Side-chain changes in a minibinder directed at a DUF192 domain

The starting design was a 94-residue minibinder modelled against a DUF192 domain-containing protein from a Dehalococcoidia bacterium. Structures and outcomes were computed rather than measured, each outcome reflecting how a structure prediction rated that variant's interface.

Target sequence: MSLKGHAFVLEIAATPAERARGLMHRESLAENAGMLFVFPQESHLNFWMKNTLISLDILYMDSAGVVVDIQTMVPQPGVPDSELRHYPSAAPAQYALEINAGLAESLGFAVGNQAYFR

Starting binder sequence: GGWGLTIEEMEELEEYADNHDIDDLIEEFENFRPDFDDPDDQSSIVWAKAQVIFILIQKVKDTDPERLAKLEKLYKKMDKFLEKLFDKIEELER

Predicted structure:
């Protein structure tokens, strides 16, 4: 997958179980690594950082692979599930990309950018 | 992070919780054990049950401390099942 000419090697989370597990318990991601979350259709999406140990950028993308929202998510160790911060998509999305926090800014990713899934 | 379902799918779970007797749901959750030999399918089931329990907690937290205590224990139980199921999935992926 590539975005603005930057290539990523992604794990895929396409089932409800894979999406729920996400990047739980990961201690690190390689610089060009990430996870692509695939939903069956465009809808409003929501994410949290339950059991997630590393800071992440999340890029929400519509069915065409166009970025519609970008947020940075931080770990919340020791916080009960009922108090965890939620990161809902600002617009309907079918894909969510999680990568190391700070990459979206440093690589110049923005709303309206086109992702290529190959 | 992560999240298993869309907001629309979560709304369907809220409707499910509204349309069933809370004591029947509590009994179902108390008797439930996942099949740890089928962790992909069972993780999805347990995650959905955990969300229904969370919805029920919000409904009773101000009015029914006895049901609240049962539901909180059940939520922790489902969370423990999920961690075991996720560990099984990770073993199979290797």
């Amino acid at each position: 997958m590539s975005l603005k000419g930057h290539a990523f090697v992604l794990e895929i989370a396409a089932t409800p179980a894979e999406r729920a597990r996400g990047l739980m318990h990961r201690e690190s991601l390689a610089e060009n690594a990430g996870m692509l979350f695939v939903f069956p259709q465009e809808s409003h999406l929501n994410f949290w950082m339950k059991n997630t140990l590393i800071s992440l950028d999340i890029l929400y993308m519509d069915s065409a692979g166009v970025v519609v929202d970008i947020q940075t998510m931080v770990p919340q160790p020791g916080v009960p599930d009922s108090e965890l911060r939620h990161y809902p998509s600002a617009a309907p999305a079918q894909y969510a990309l999680e990568i190391n926090a700070g990459l979206a800014e440093s690589l110049g990713f923005a709303v309206g950018n086109q992702a290529y899934f190959r | 992070g992560g999240w298993g379902l869309t907001i629309e799918e979560m709304e369907e779970l809220e409707e499910y919780a509204d349309n069933h007797d809370i004591d029947d749901l509590i009994e179902e959750f108390e008797n439930f054990r996942p099949d740890f030999d089928d962790p992909d399918d069972q993780s999805s089931i347990v995650w959905a049950k955990a969300q229904v329990i969370f919805i029920l907690i919000q409904k009773v937290k101000d009015t029914d401390p006895e049901r609240l205590a049962k539901l909180e224990k059940l939520y922790k139980k489902m969370d423990k099942f999920l961690e075991k199921l996720f560990d099984k999935i990770e073993e199979l992926e290797r």

The binder laid its N-terminal strand along the target, with G1, G2, W3 and, just beyond the strand, I7 making main-chain hydrogen bonds to target L23, W48, R19 and H44, respectively. Its third helix set W47 against target A20 and F54 against target S82. From its fourth helix, Y75 hydrogen-bonded to target D81, D79 formed a salt bridge with target K50, and F86 rested on target A20, R21 and M24. Each trial changed the best binder so far, termed the template.

1. The G4→A + S44→A variant was predicted to engage the target less strongly than the template did. Binder position 4 traded a hydrogen bond to target R19 for main-chain pairing with target N46, and binder W3 shifted from target N46, W48 and H86 toward P16, R19 and F39. Removing the hydroxyl of binder S44 cost a hydrogen bond to the backbone of target A17. Either change could have been responsible.

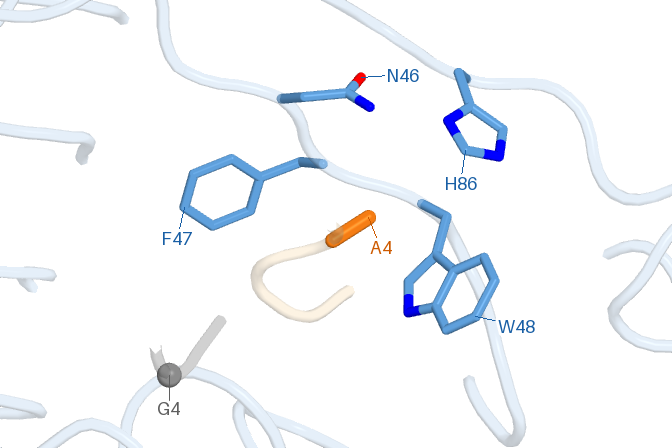
G4→A beside target N46, F47 and W48, with the old binder laid onto the new pose, the old side chain gray, the new one orange and target residues blue. Each close-up shows one of several predicted models, with close polar atoms joined by dashes; the text counts only contacts that most of the models share.

2. When T6→Y + W47→I was introduced, the modelled complex was weaker. In the binder's strand, Y6 kept the contact with target F39 but exchanged target S43 for P40, while the smaller helical I47 still met target A20. Binder W3 lost its contacts with target N46, F47 and H86, suggesting a less well seated strand.

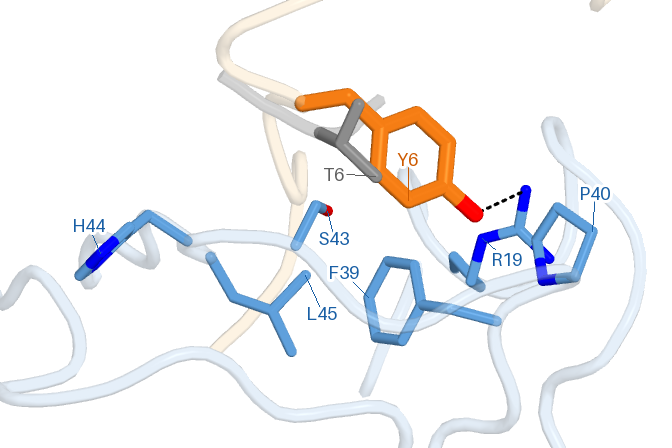
T6→Y near target F39, P40 and S43.

3. G2→P was, by prediction, a large setback. The proline lay against target R19, F37, F39 and F47, but the neighbouring main-chain bonds changed partners: binder G1 went from target L23 to W48, and binder W3 from target R19 to N46. Proline has a constrained backbone and no amide hydrogen, which probably made the original pairing untenable.

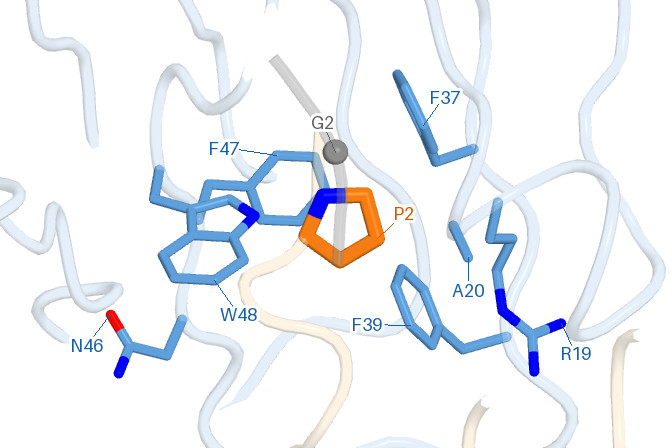
G2→P among target R19, F37, F39, F47 and W48.

4. The sequence containing L5→D was predicted to bind far more loosely, and it could not be placed reliably on the target. This strand leucine had only grazed target P16 and F39, so its contacts did not explain the size of the loss. Aspartate's charge and poor strand propensity may have contributed.

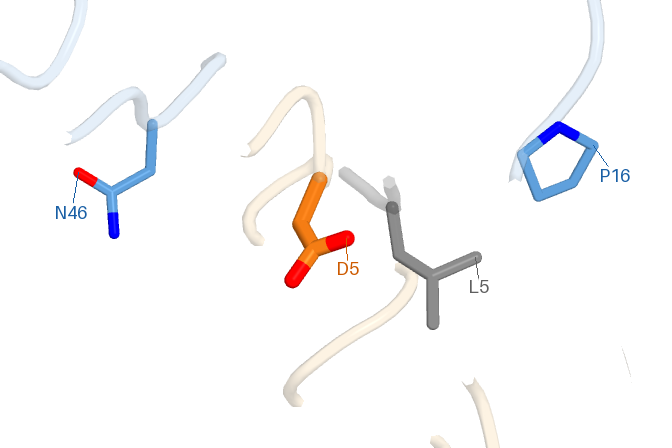
L5→D with target P16 and N46.

5. With G4→A + I7→L in place, computed binding was weaker than for the template. Binder A4 again paired with target N46, and binder W3 again shifted. At the start of the binder's first helix, I7 had bonded to target H44 and lain along H44, L45 and N46, whereas leucine held no lasting contact. Losing that anchor was a plausible cause, although it was not tested alone.

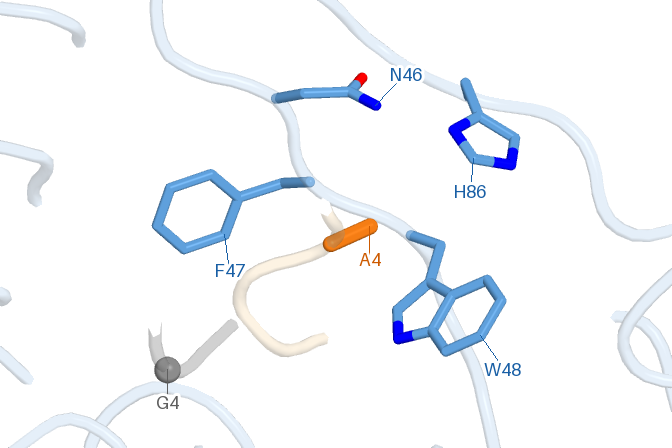
G4→A near target N46 and W48, with the old binder superposed on the new pose.

6. The G4→W + F86→W variant was expected to engage the target less strongly than the template did. Binder W4 paired with target N46 and touched target W48, much as alanine had, and binder W3 left target N46, W48 and H86. Binder W86 retained the phenylalanine's partners and added a backbone hydrogen bond to target R21. The contacts did not single out either larger ring as the cause.

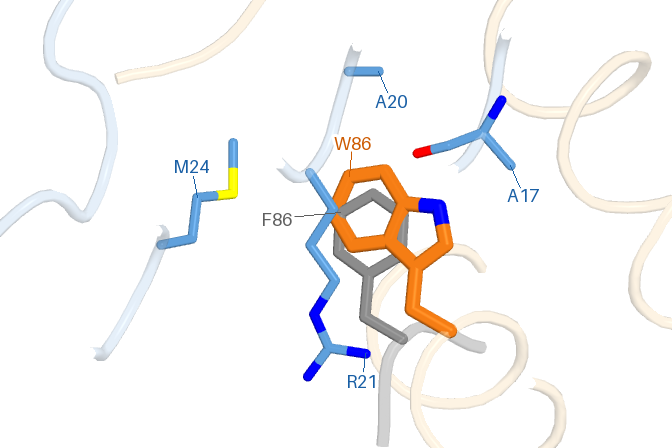
F86→W beside target A20, R21 and M24.

7. When G1→F + Y75→K was introduced, the predicted complex was far weaker, with no dependable binding arrangement. Binder G1 had hydrogen-bonded to target L23, T52 and E98, a setting that may leave little room for a ring. Binder Y75 had both bonded to and leaned on target D81. Lysine offered that aspartate a complementary charge, but this did not rescue the pair.

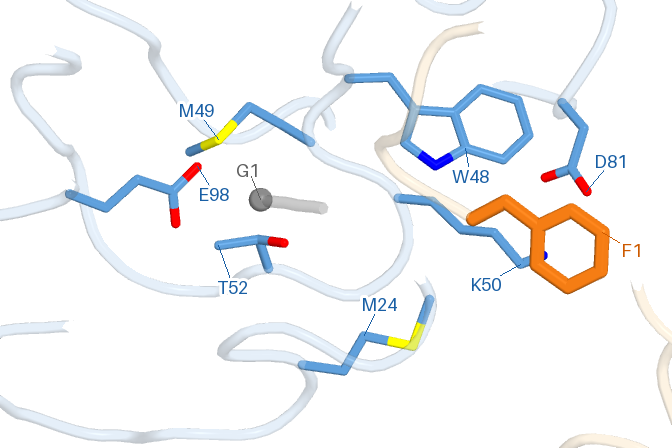
G1→F near target M24, T52 and E98, with the variant laid onto the template's pose.

8. F54→L was predicted to be a large improvement, and it entered the template. In the binder's third helix, phenylalanine had contacted only target S82, whereas leucine reached target W48 as well. Binder Q58 also gained a hydrogen bond to the backbone of target S82. The smaller, branched side chain probably let the helix settle better while keeping the contact hydrophobic.

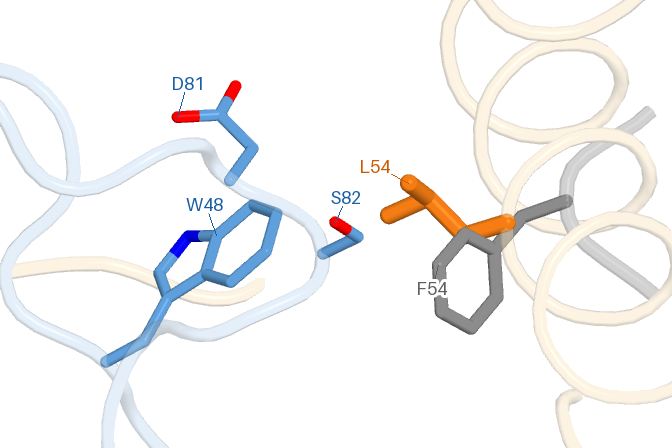
F54→L with target W48, D81 and S82.

9. The sequence containing W3→F + E8→P bound more tightly in the model and became the template. Binder F3 kept its main-chain bond to target R19 and nestled among R19, F39, L45 and F47, a largely hydrophobic site that appeared to suit the smaller ring. Binder G4 released target R19, and both G4 and L5 paired with the backbone of target N46. In the first helix, binder E8 had hydrogen-bonded to target Q41, while proline only brushed target S43 and H44. The two contributions were not separated.

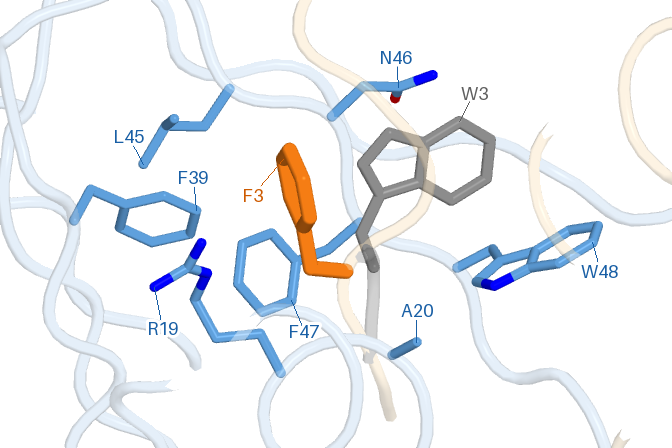
W3→F among target R19, F39, L45 and F47.

10. With D79→Q + E90→I in place, predicted binding was far weaker than for the template, and the binder's position became uncertain. Both acids lay in the binder's fourth helix, where D79 had formed a salt bridge with target K50 and E90 another with target R21. Neutral replacements could form neither, which probably loosened the helix's hold.

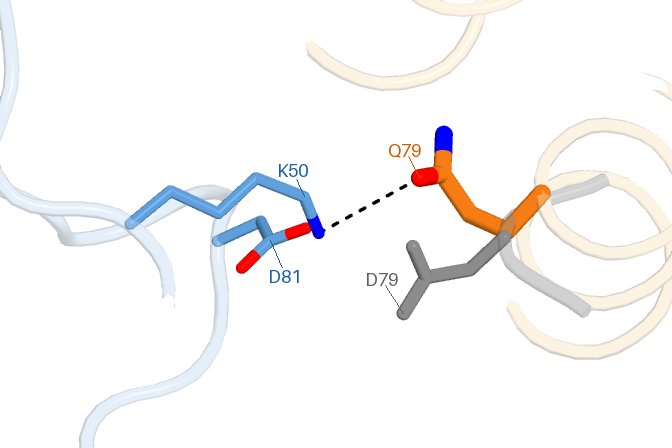
D79→Q beside target K50 and D81.

11. The F3→N variant was computed to engage the target less strongly than the template did. Asparagine still touched target F39 and F47 and added hydrogen bonds to the backbones of target A20 and N46. However, packing against target R19 and L45 disappeared, as did the pairing of binder G4 and L5 with target N46. Polar bonds apparently could not replace a ring that filled the site.

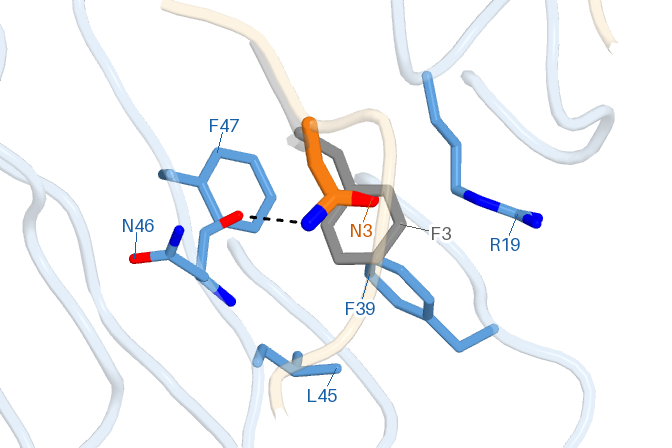
F3→N among target R19, F39, L45, N46 and F47.

12. When G4→A + D40→E was introduced, the modelled complex was tighter, and both changes were carried forward. Binder A4 kept the main-chain bond to target N46 and added contact with target W48. In the third helix, binder D40 had lacked a consistent partner, but the longer glutamate hydrogen-bonded to target T15. Unlike in trials 1 and 5, position 4 was already paired with target N46, so the methyl group may have fitted without rearrangement, though the accompanying change also differed.

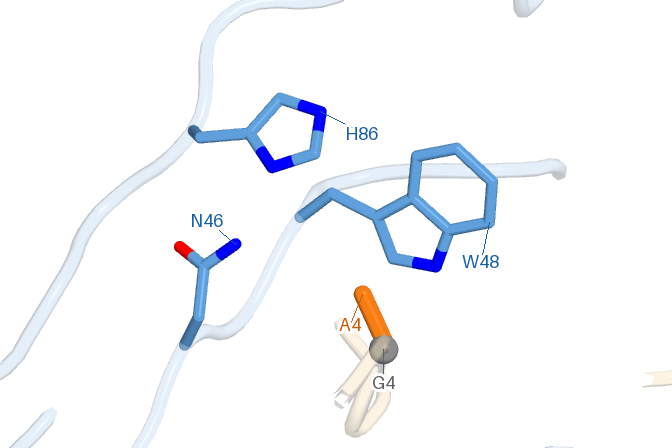
G4→A with target N46, W48 and H86.

13. L5→Y was likely a setback for predicted binding. Tyrosine preserved the strand's main-chain bond and added hydrogen bonds and packing with target N46 and H86. Meanwhile, binder I7 lost contact with target N46, and binder L54 with target D81. The ring's local gains may have come at the expense of fit elsewhere.

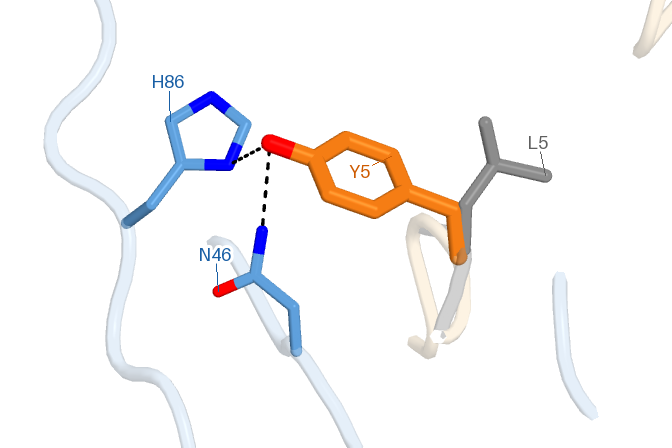
L5→Y beside target N46 and H86.

14. The sequence containing E40→W + S43→L was predicted to bind with essentially unchanged tightness, and it was not adopted. In the binder's third helix, W40 lost the hydrogen bond to target T15 and found no stable substitute, while L43 turned a marginal touch on target A17 into a packing contact. The effects may have cancelled, or both may have been small.

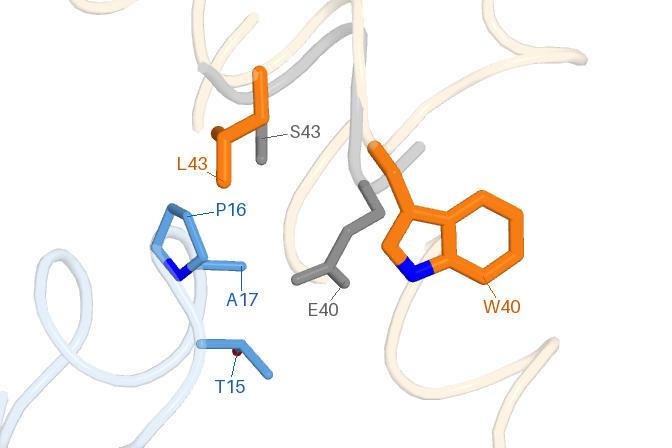
E40→W + S43→L near target T15, P16 and A17.

15. With E40→D + F86→H in place, computed binding was about the same as for the template, which was retained. The shorter binder D40 gave up target T15 and only skimmed target A17. Binder H86 kept the contact with target R21 but lost that with A17. Neither lost contact appeared essential.

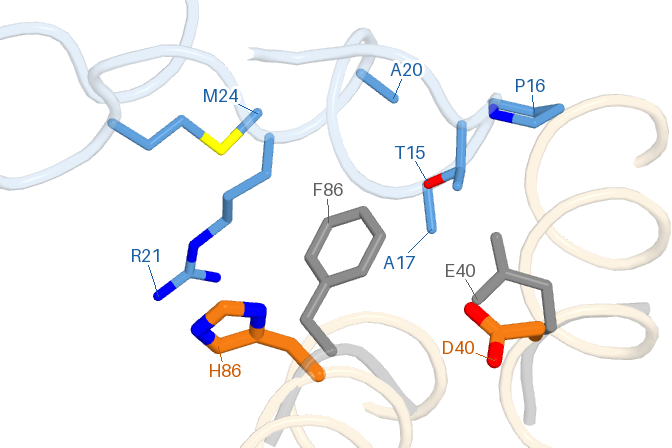
E40→D + F86→H near target T15, A17 and R21.

16. The D79→H + E90→W variant was predicted to engage the target far less strongly than the template did, and no trustworthy placement emerged. In this template, binder E90 scarcely reached target R21, whereas binder D79 still formed its salt bridge with target K50. Together with trial 10, this pointed toward D79, although the two acids were never changed separately.

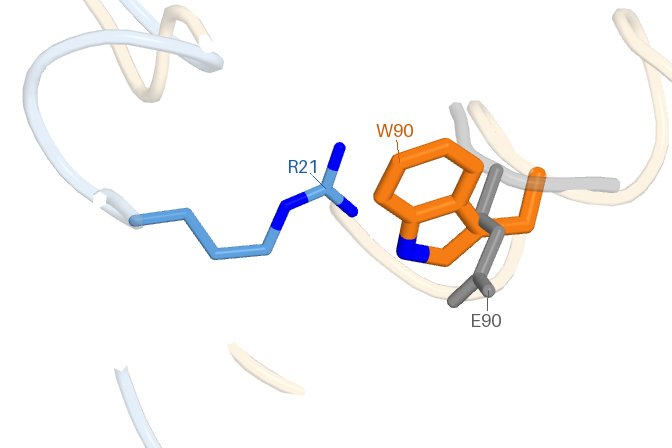
E90→W beside target R21, with the variant laid onto the template's pose.

17. When G2→N was introduced, the modelled complex was about as tight as before, and the template kept its glycine. Asparagine preserved the strand's main-chain bond to target W48, touched target A20 and M24, and added hydrogen bonds to target W48 and the K50 backbone. The extra contacts brought no evident benefit, but their accommodation suggested that proline's difficulty had lain in its backbone.

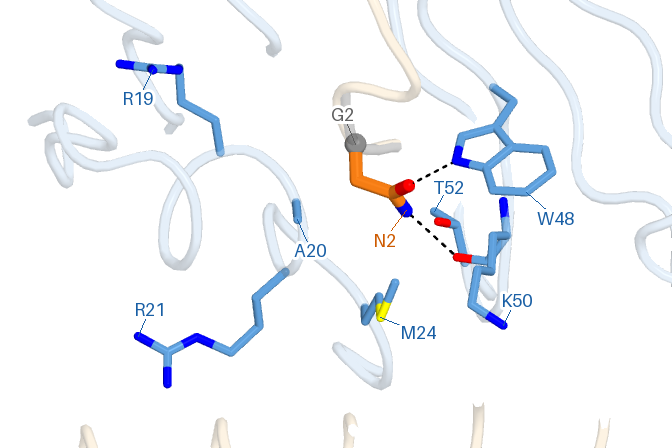
G2→N among target A20, M24, W48 and K50.

18. A4→P + D18→E was a large predicted setback. Binder P4 lay against target N46, F47 and W48, but neither it nor binder L5 still paired with the N46 backbone, and binder G1 lost its bond to target T52. Position 18, in the binder's first helix, had no persistent target contact before or after, so disruption of the strand by proline was the likelier cause.

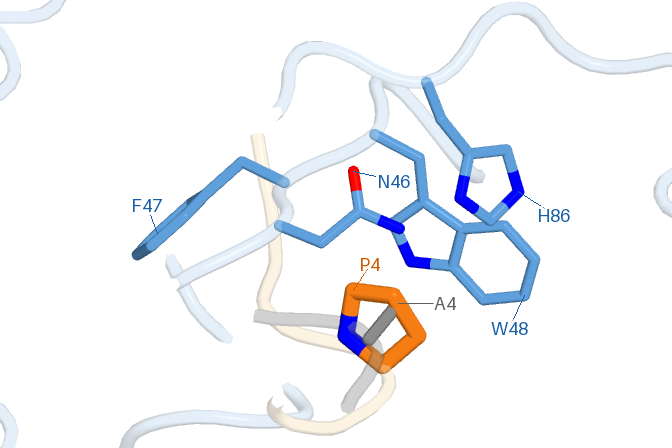
A4→P beside target N46, F47 and W48.

The best design was the template established in trial 12. It carried W3→F + G4→A + E8→P + D40→E + F54→L and was predicted to bind far better than the starting design, through a confidently modelled interface.

Final binder sequence: GGFALTIPEMEELEEYADNHDIDDLIEEFENFRPDFDDPEDQSSIVWAKAQVILILIQKVKDTDPERLAKLEKLYKKMDKFLEKLFDKIEELER

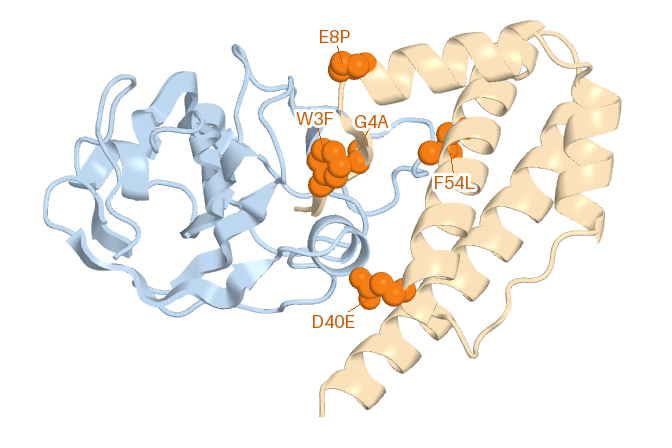
The final complex, with the target pale blue, the binder pale orange and side chains that differ from the start as orange spheres.

Overall, the predictions favored a binder whose N-terminal backbone paired with target L23, W48, R19, N46 and H44. The preferred segment had glycine at position 1, glycine or asparagine at 2, phenylalanine at 3 to fill the site by target F39, L45 and F47, alanine at 4, leucine at 5 and isoleucine at 7. On the binder's helices, they favored leucine at 54 against target W48, the clearest single gain, along with tyrosine at 75 near target D81 and retention of the acids at 79 and 90, facing target K50 and R21. Several of these preferences rested on paired changes, and binder positions 40, 43 and 86 appeared more tolerant. The predictions disfavored proline at 2 or 4, asparagine at 3, aspartate or tyrosine at 5, and removal of both acids. Added side-chain contacts did not compensate when the strand's main-chain pairing was lost.